Minibinder design against a TIGR03618 family F420-dependent PPOX class oxidoreductase from Chloroflexota

Target sequence: MSAKRLHDPAIRAFLERPRFATLSTVNADGAPFSAVVWYALEGDRILFNSADGRRWPANLRRDPRVAIMIEEGYNYVQIIGRVHIIDDQEAAQAQMAKITARYITKPEILAERIAEFKKQTRIGFELSPTAILTHGEPGVKRTVGGS

Starting binder: MSEDEFDEEEYQKFLAMLQDFLAKGMPMSPLNLRAILSSKPTTKGDLEELYEMLQTHMAFWESKRAEEESR

Computed backbone of the complex, before any changes:
């Protein structure tokens, strides 16, 4: 049910814009940890990616529970769920390139960023939603005084 | 060798880059800024995460500027 809401036109329109999302993961001691990520929408999944040796990827390996908050002013979509981890480097690099292309449209800048990511060991993530929470009306105009 | 050790000097350089980014009027949402500043990094990897995040913001806006200039 929740995953199918990603195809709701208002939610999809809101998420398709290249936004900087806030990702929440759980530290080893149970405390929350927040990071800023880029994301992409693919089917019923939310994609995001990191390099090896960082805290939130390590958090997700230990505890796959995650929340991602995507907002603009008073409007937001929060997606809660669990991740599947992609460790295959060809696949993880391809995912990062796909995500980056949503944000960087100028070819020379895009190529530069992809080349920098290829110097790193990357980890891909696919979030399977279990809940989707919204506030305001992401991408949907309200009908006022209309006929 | 303590390659995982936090480098305070590098963290201060990150903060200077962030200040410069904000001083140039480049957009960053309050939520994103709070996430960046909510906990001081404790490892080299955490600091690399912060640098990457800021660099991606800069690249995003540079790409937008370049599009506008390429009429």
């Amino acid at each position: 049910m929740s995953a199918k809401r990603l195809h709701d036109p208002a939610i999809r329109a809101f998420l398709e814009r290249p936004r900087f999302a806030t990702l929440s993961t759980v530290n080893a001691d149970g405390a929350p940890f927040s990071a800023v990520v880029w994301y992409a929408l693919e089917g019923d999944r939310i994609l995001f990616n990191s390099a090896d040796g960082r805290r939130w990827p390590a958090n997700l390996r230990r505890d796959p529970r995650v929340a991602i908050m995507i907002e603009e002013g008073y409007n937001y979509v929060q997606i809660i769920g669990r991740v599947h981890i992609i460790d295959d480097q060809e696949a993880a690099q391809a995912q990062m390139a796909k995500i980056t292309a949503r944000y960087i449209t100028k070819p020379e800048i895009l190529a530069e960023r992809i080349a920098e990511f290829k110097k790193q060991t990357r980890i891909g993530f696919e979030l399977s939603p279990t809940a989707i929470l919204t506030h305001g009306e992401p991408g949907v105009k309200r009908t006022v005084g209309g006929s | 060798m303590s390659e995982d050790e936090f480098d305070e000097e590098e963290y201060q350089k990150f903060l200077a880059m962030l200040q410069d980014f904000l001083a140039k009027g480049m957009p960053m949402s309050p939520l994103n800024l709070r996430a960046i500043l909510s906990s001081k990094p404790t490892t080299k990897g955490d600091l690399e995460e912060l640098y990457e995040m800021l660099q991606t913001h800069m690249a995003f806006w540079e790409s937008k500027r370049a599009e506008e200039e390429s009429r």

All structures and binding effects here, however plausible, are computed predictions rather than measurements.

Round 1 applies E49Q/E62P to the starting binder, the first baseline. Binder Glu49 forms a salt bridge with target Arg54 and a hydrogen bond with target Trp56, while binder Glu62 rests against target Ile109. The variant performs about the same in silico, and the baseline stays. Gln49 keeps the Trp56 bond and trades the salt bridge for a hydrogen bond to the target's Val36 backbone, which may compensate. Pro62 makes no lasting contact.

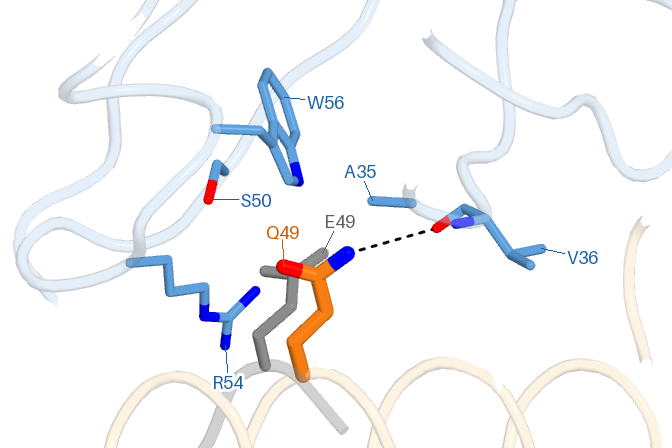
E49Q with target Val36, Arg54 and Trp56; in close-ups the old side chain is gray, the new one orange and target residues blue. The close-ups each come from a single predicted structure, whose polar contacts are dashed; a bond that most other predictions lack is treated as absent in the text.

Round 2 tries E48M/E67K. The binder's Glu48 only grazes target Arg54, and its Glu67 hydrogen-bonds to target Thr105. This pair is predicted to bind more weakly and is dropped. Met48 remains marginal, and Lys67 finds no steady partner. The lost hydrogen bond could be responsible, as could removing two acids opposite an arginine-rich surface.

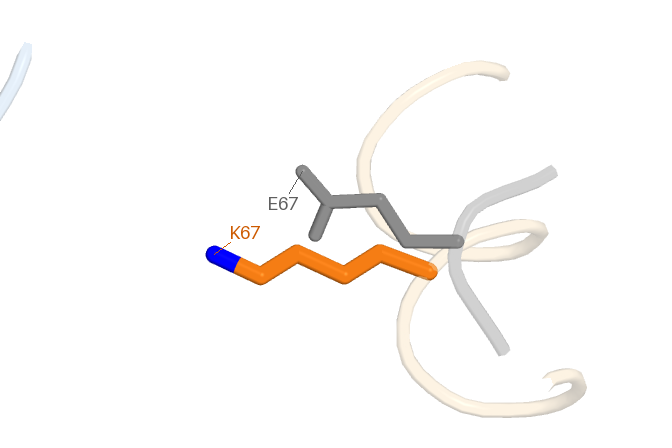
E67K, with the old binder laid onto the new pose and no target residue close enough to draw.

Round 3, L31V/E49D, shortens two binder side chains: Leu31, which lies against target Thr22, Met69 and Glu71, and Glu49, the partner of target Arg54 and Trp56. Predicted binding is essentially unchanged, so neither edit is kept. Asp49 preserves both polar interactions, while Val31 touches only Glu71. Leucine's extra reach apparently adds little.

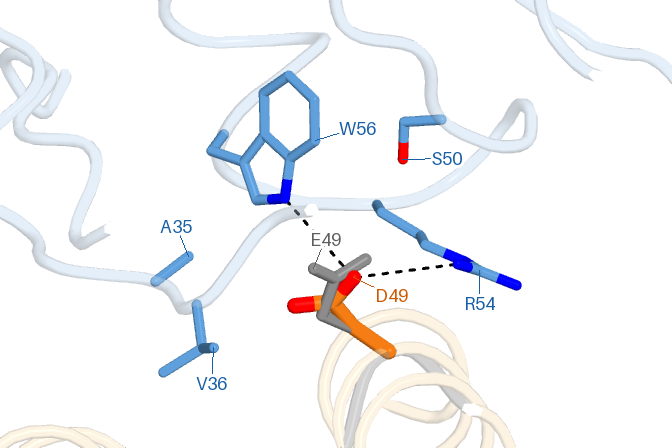
E49D among target Val36, Ser50, Arg54 and Trp56.

In round 4 the edits are D46S/F60Y. Binder Asp46 engages target Arg55 through a salt bridge and a backbone hydrogen bond, and binder Phe60 sits against target Pro18, Phe20 and Tyr103. The variant underperforms badly in silico, with no reliable bound structure. Serine gives up the charge pairing and tyrosine brings a hydroxyl into a largely nonpolar site, so either might be at fault.

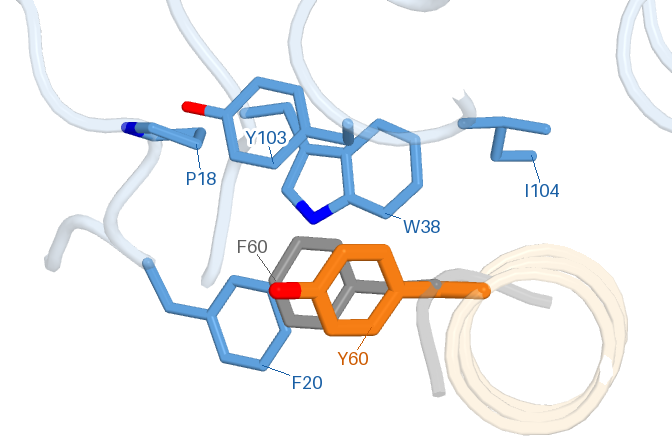
F60Y with target Pro18, Phe20, Trp38, Tyr103 and Ile104.

Round 5 combines E49R/F60N, replacing the binder's acid beside target Arg54 and its ring against target Pro18, Phe20 and Tyr103. Binding is predicted to be far weaker, and again the complex cannot be modelled with confidence. Arg49 would bring like charges together, while Asn60 would offer little nonpolar surface.

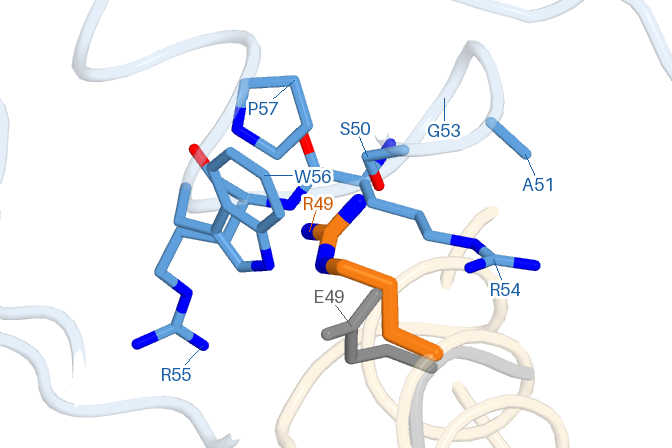
E49R laid onto the earlier design's pose, with target Ser50, Arg54, Arg55 and Trp56.

Round 6 introduces A35V/S39E. Binder Ala35 just brushes target Thr22, Ser34 and Val36, and Ser39, in a binder loop, has no regular partner. The variant outperforms the baseline in silico and replaces it. Val35 now fits against the target's strand at Ser34, Ala35 and Val36, and Glu39 forms a salt bridge with target Arg55. Together these seem to outweigh lost binder contacts with target Thr22 and a lost hydrogen bond from binder Thr42 to Arg55.

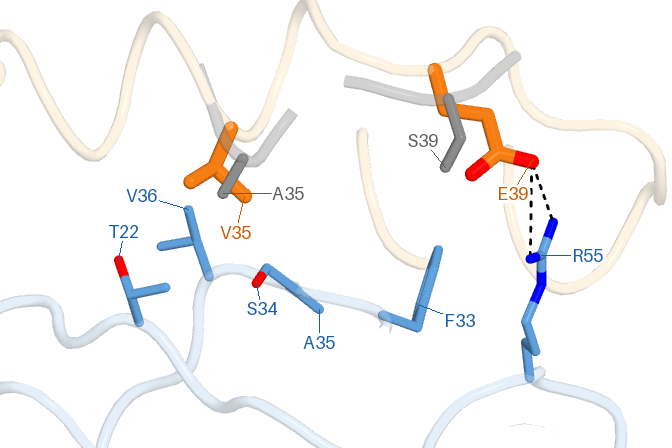
A35V/S39E with target Thr22, Ser34, Ala35, Val36 and Arg55.

Round 7 makes N32Y/T56D on this new baseline. The binder's Asn32 nestles against target Phe20 and Val36, while its Thr56 touches target Phe20 and Trp38 and hydrogen-bonds to target Arg113. The result is predicted to bind much more weakly. Asp56 gains a salt bridge with Arg113 but leaves Phe20, Tyr32 holds no steady contact, and binder Ser29 and Leu31 let go of target Glu71. Tyrosine may be too bulky to take asparagine's place.

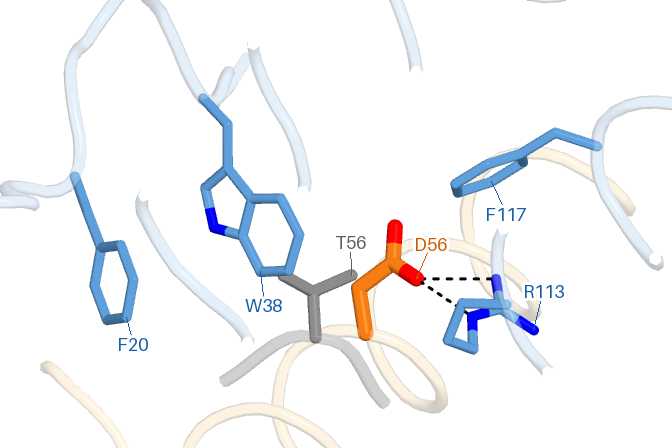
T56D with target Phe20, Trp38, Arg113 and Phe117.

Round 8 tests E48P/E52S. Binder Glu48 is peripheral, whereas binder Glu52 forms salt bridges with target Arg54 and Arg122 and leans on target Phe117. In silico the pair underperforms by a wide margin and yields no trustworthy complex. Serine cannot span the two arginines, and proline may also disturb the binder's third helix.

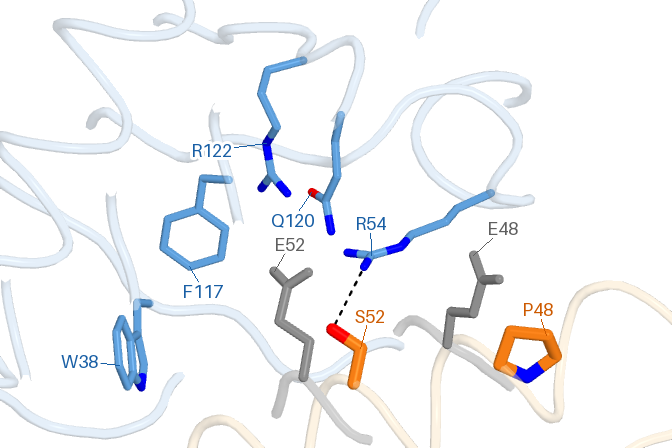
E48P/E52S with target Trp38, Arg54, Phe117 and Arg122.

Round 9 pairs N32S/E48Q, changing the binder's contact with target Phe20 and Val36 and the acid that skims target Arg54. Much weaker binding is predicted. Ser32 reaches only Val36, binder Thr56 also slips off Phe20, and Gln48 stays on the fringe. Poorer coverage of Phe20 is a likely cost, though the missing charge may contribute.

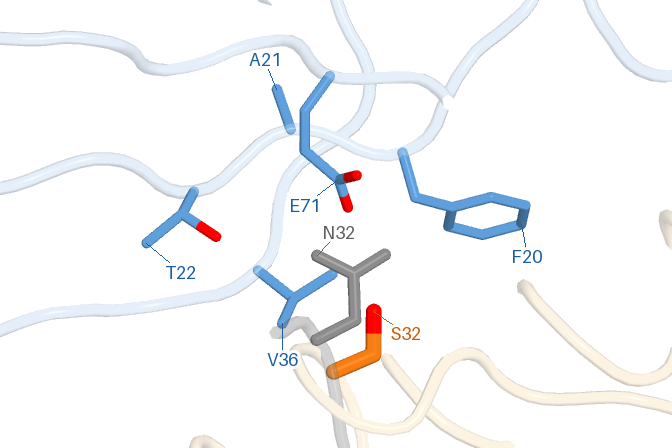
N32S with target Phe20, Thr22, Val36 and Glu71.

With N32M/D46H, round 10 alters binder Asn32, next to target Phe20 and Val36, and binder Asp46, which hydrogen-bonds to the target's Arg55 backbone. The variant falls far below the baseline in silico, and its placement is uncertain. Methionine lacks asparagine's compact polar amide, and histidine is probably a poor substitute for an acid near arginine.

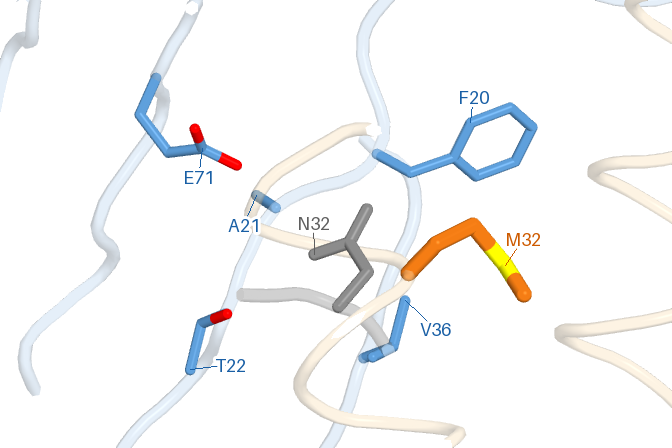
N32M laid onto the earlier design's pose, with target Phe20, Thr22 and Val36.

Round 11 brings in E52K/A59E. The binder's Glu52 bridges target Arg54 and Arg122, and its Ala59 touches target Ile104. The design is predicted to bind far more weakly, and no dependable binding mode emerges. Lys52 would face two positive charges, and Glu59 would press a charge against a nonpolar side chain; both are plausible penalties.

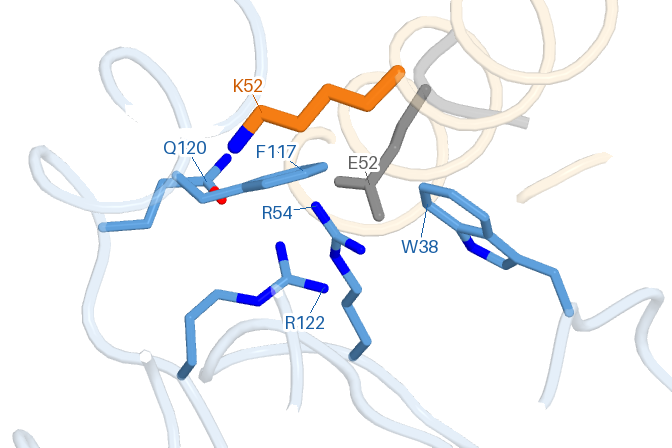
E52K laid onto the earlier design's pose, with target Arg54, Phe117 and Arg122.

Round 12 is N32T/H57Q. Binder Asn32 and His57 both touch target Phe20, with Asn32 also meeting target Val36. The variant underperforms heavily in silico. Gln57 stays on Phe20, but Thr32 keeps only Val36, and binder Ile36 and Thr56 lose target Val36 and Phe20 respectively. The resemblance to round 9 points toward position 32, without clearing Gln57.

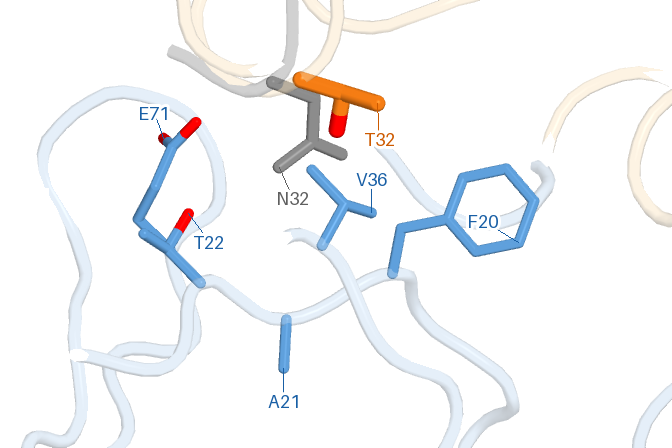
N32T with target Phe20, Thr22, Val36 and Glu71.

Round 13 uses L31M/N32S on neighbors in the binder's second helix, where Leu31 now touches target Glu71 and Asn32 touches target Phe20 and Val36. The prediction is weaker binding. Both new side chains make only glancing contact, and binder Ile36 comes away from Val36, suggesting a less snugly seated helix. The contacts do not explain why the loss is smaller than in round 9.

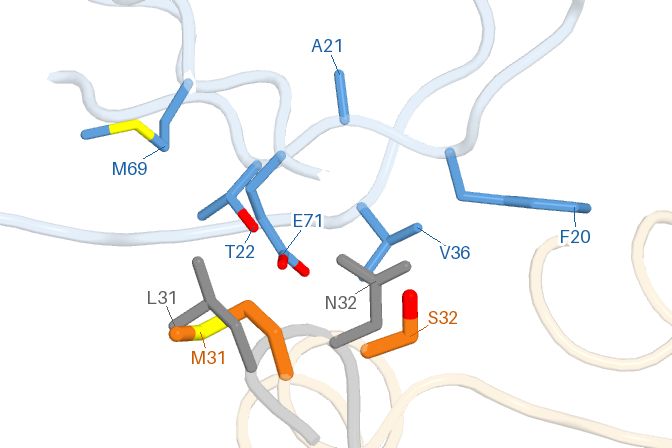
L31M/N32S with target Phe20, Thr22, Val36, Met69 and Glu71.

Round 14 installs aromatic rings with E49W/Q55Y. Binder Glu49 lies along target Arg54 and hydrogen-bonds to target Trp56, and binder Gln55 hardly reaches target Arg113. This variant underperforms in silico. Trp49 contacts target Ala35, Arg54 and Trp56, and Tyr55 settles on Arg113, but the Trp56 hydrogen bond disappears and binder Asn32 and Thr56 leave target Phe20. The added bulk may pry the interface apart elsewhere.

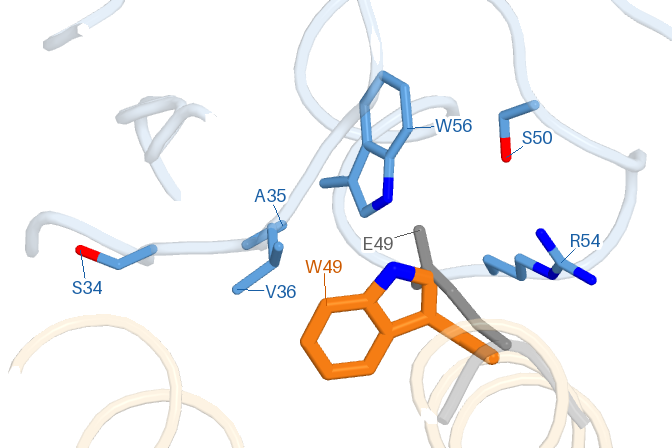
E49W with target Ala35, Val36, Arg54 and Trp56.

Round 15 turns to M53V/A59V in the binder's third helix, where Met53 touches target Val36 and Ala59 touches target Ile104. The variant is predicted to bind more tightly and becomes the baseline. Val53 meets target Trp38 as well as Val36, Val59 covers target Ile109 as well as Ile104, and binder Asn32 regains a hydrogen bond to target Thr22. Compact branched side chains seem to suit these nonpolar patches, although their separate shares are unknown.

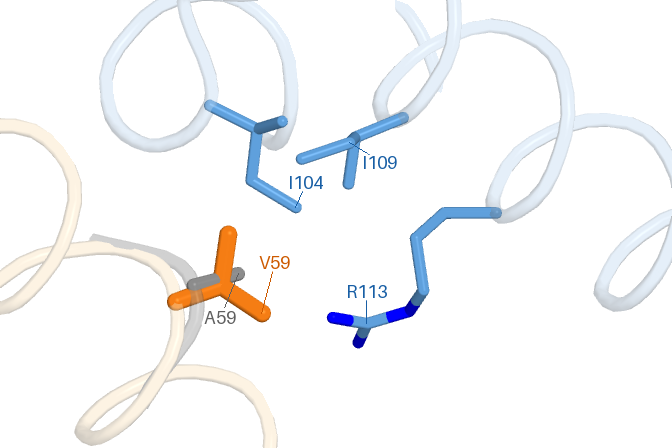
A59V with target Ile104, Ile109 and Arg113.

Round 16 applies D46W/E52V. Binder Asp46 bonds to the target's Arg55 backbone, and binder Glu52 pairs with target Arg54 and Arg122 while touching target Trp38. Predicted binding is far weaker, with no credible docked arrangement. Hydrophobic side chains presumably cannot replace the acids that complement this arginine cluster.

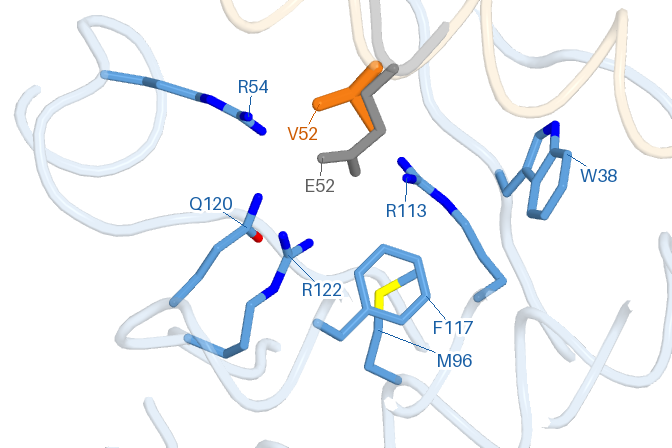
E52V with target Trp38, Arg54, Phe117 and Arg122.

Round 17 tries H57R/S63A. The binder's His57 rests on target Phe20, and its Ser63 hydrogen-bonds to target Thr105. The pair outperforms the baseline in silico and is carried forward. Arg57 stays against Phe20, possibly benefiting from a cation–π interaction, while Ala63 has no steady contact but may stabilize the helix. Binder Glu49 also gains a hydrogen bond to target Ser50 and recovers its salt bridge with target Arg54, so some benefit may be indirect.

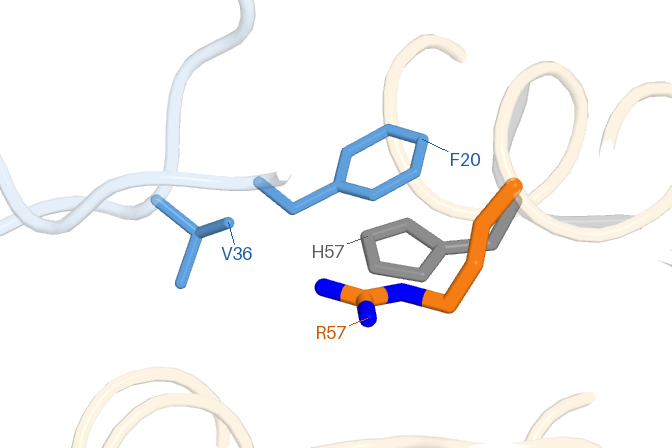
H57R with target Phe20 and Val36.

Round 18 makes N32V/V53Y. Both binder residues touch target Phe20 and Val36, and Asn32 also hydrogen-bonds to the Phe20 backbone. The variant is predicted to bind much more weakly and cannot be placed reliably, so the baseline stays. Valine's side chain cannot supply that bond, and tyrosine probably crowds a space that accepts valine or methionine.

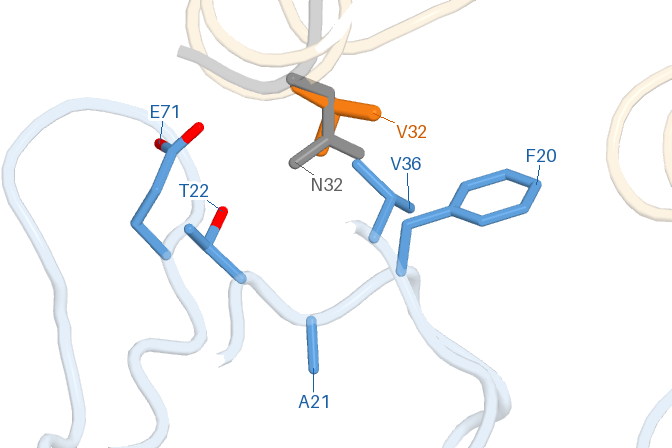
N32V with target Phe20, Ala21, Thr22 and Val36.

The best design is therefore the one from round 17, carrying A35V/S39E/M53V/H57R/A59V/S63A. It has a confidently modelled interface and is predicted to bind far more tightly than the starting binder.

Final binder: MSEDEFDEEEYQKFLAMLQDFLAKGMPMSPLNLRVILSEKPTTKGDLEELYEVLQTRMVFWEAKRAEEESR

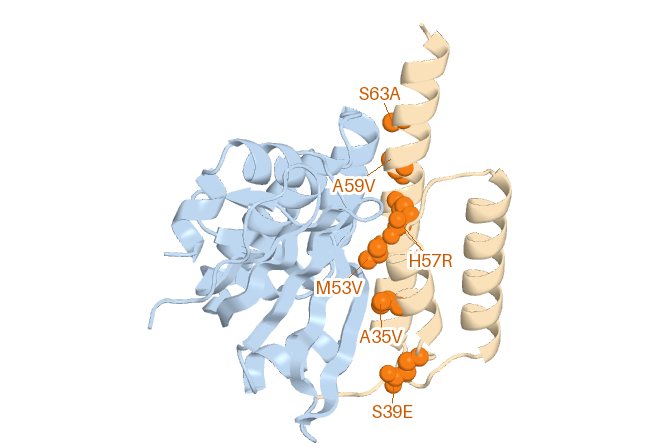
The final complex, with the target pale blue, the binder pale orange and side chains that differ from the start as orange spheres.

The predictions favor a binder that closely covers the target's nonpolar patches and offers acids to its arginines. Every edit was tested in a pair, so preferences at single positions remain inferences. Around target Phe20 and Val36, the favored binder residues are Asn32, with its bond to the target backbone, compact valines at 35 and 53, and Thr56, Arg57 and Phe60 against the Phe20 ring. Binder Val59 extends the coverage to target Ile104 and Ile109. On the charged side, binder Glu39 and Asp46 engage target Arg55, and binder Glu52 spans target Arg54 and Arg122. Binder position 49 tolerates glutamate, aspartate or glutamine, all of which hydrogen-bond to target Trp56.

The predictions argue against replacing binder Asn32, Asp46, Glu52 or Phe60, since every variant that does so underperforms. They also disfavor designs with positive charge at binder positions 49 or 52, acids at 56 or 59, or large rings at 32, 49 or 53. The modelled gains come with modest additions of nonpolar surface and well-placed charges that leave the central contacts intact.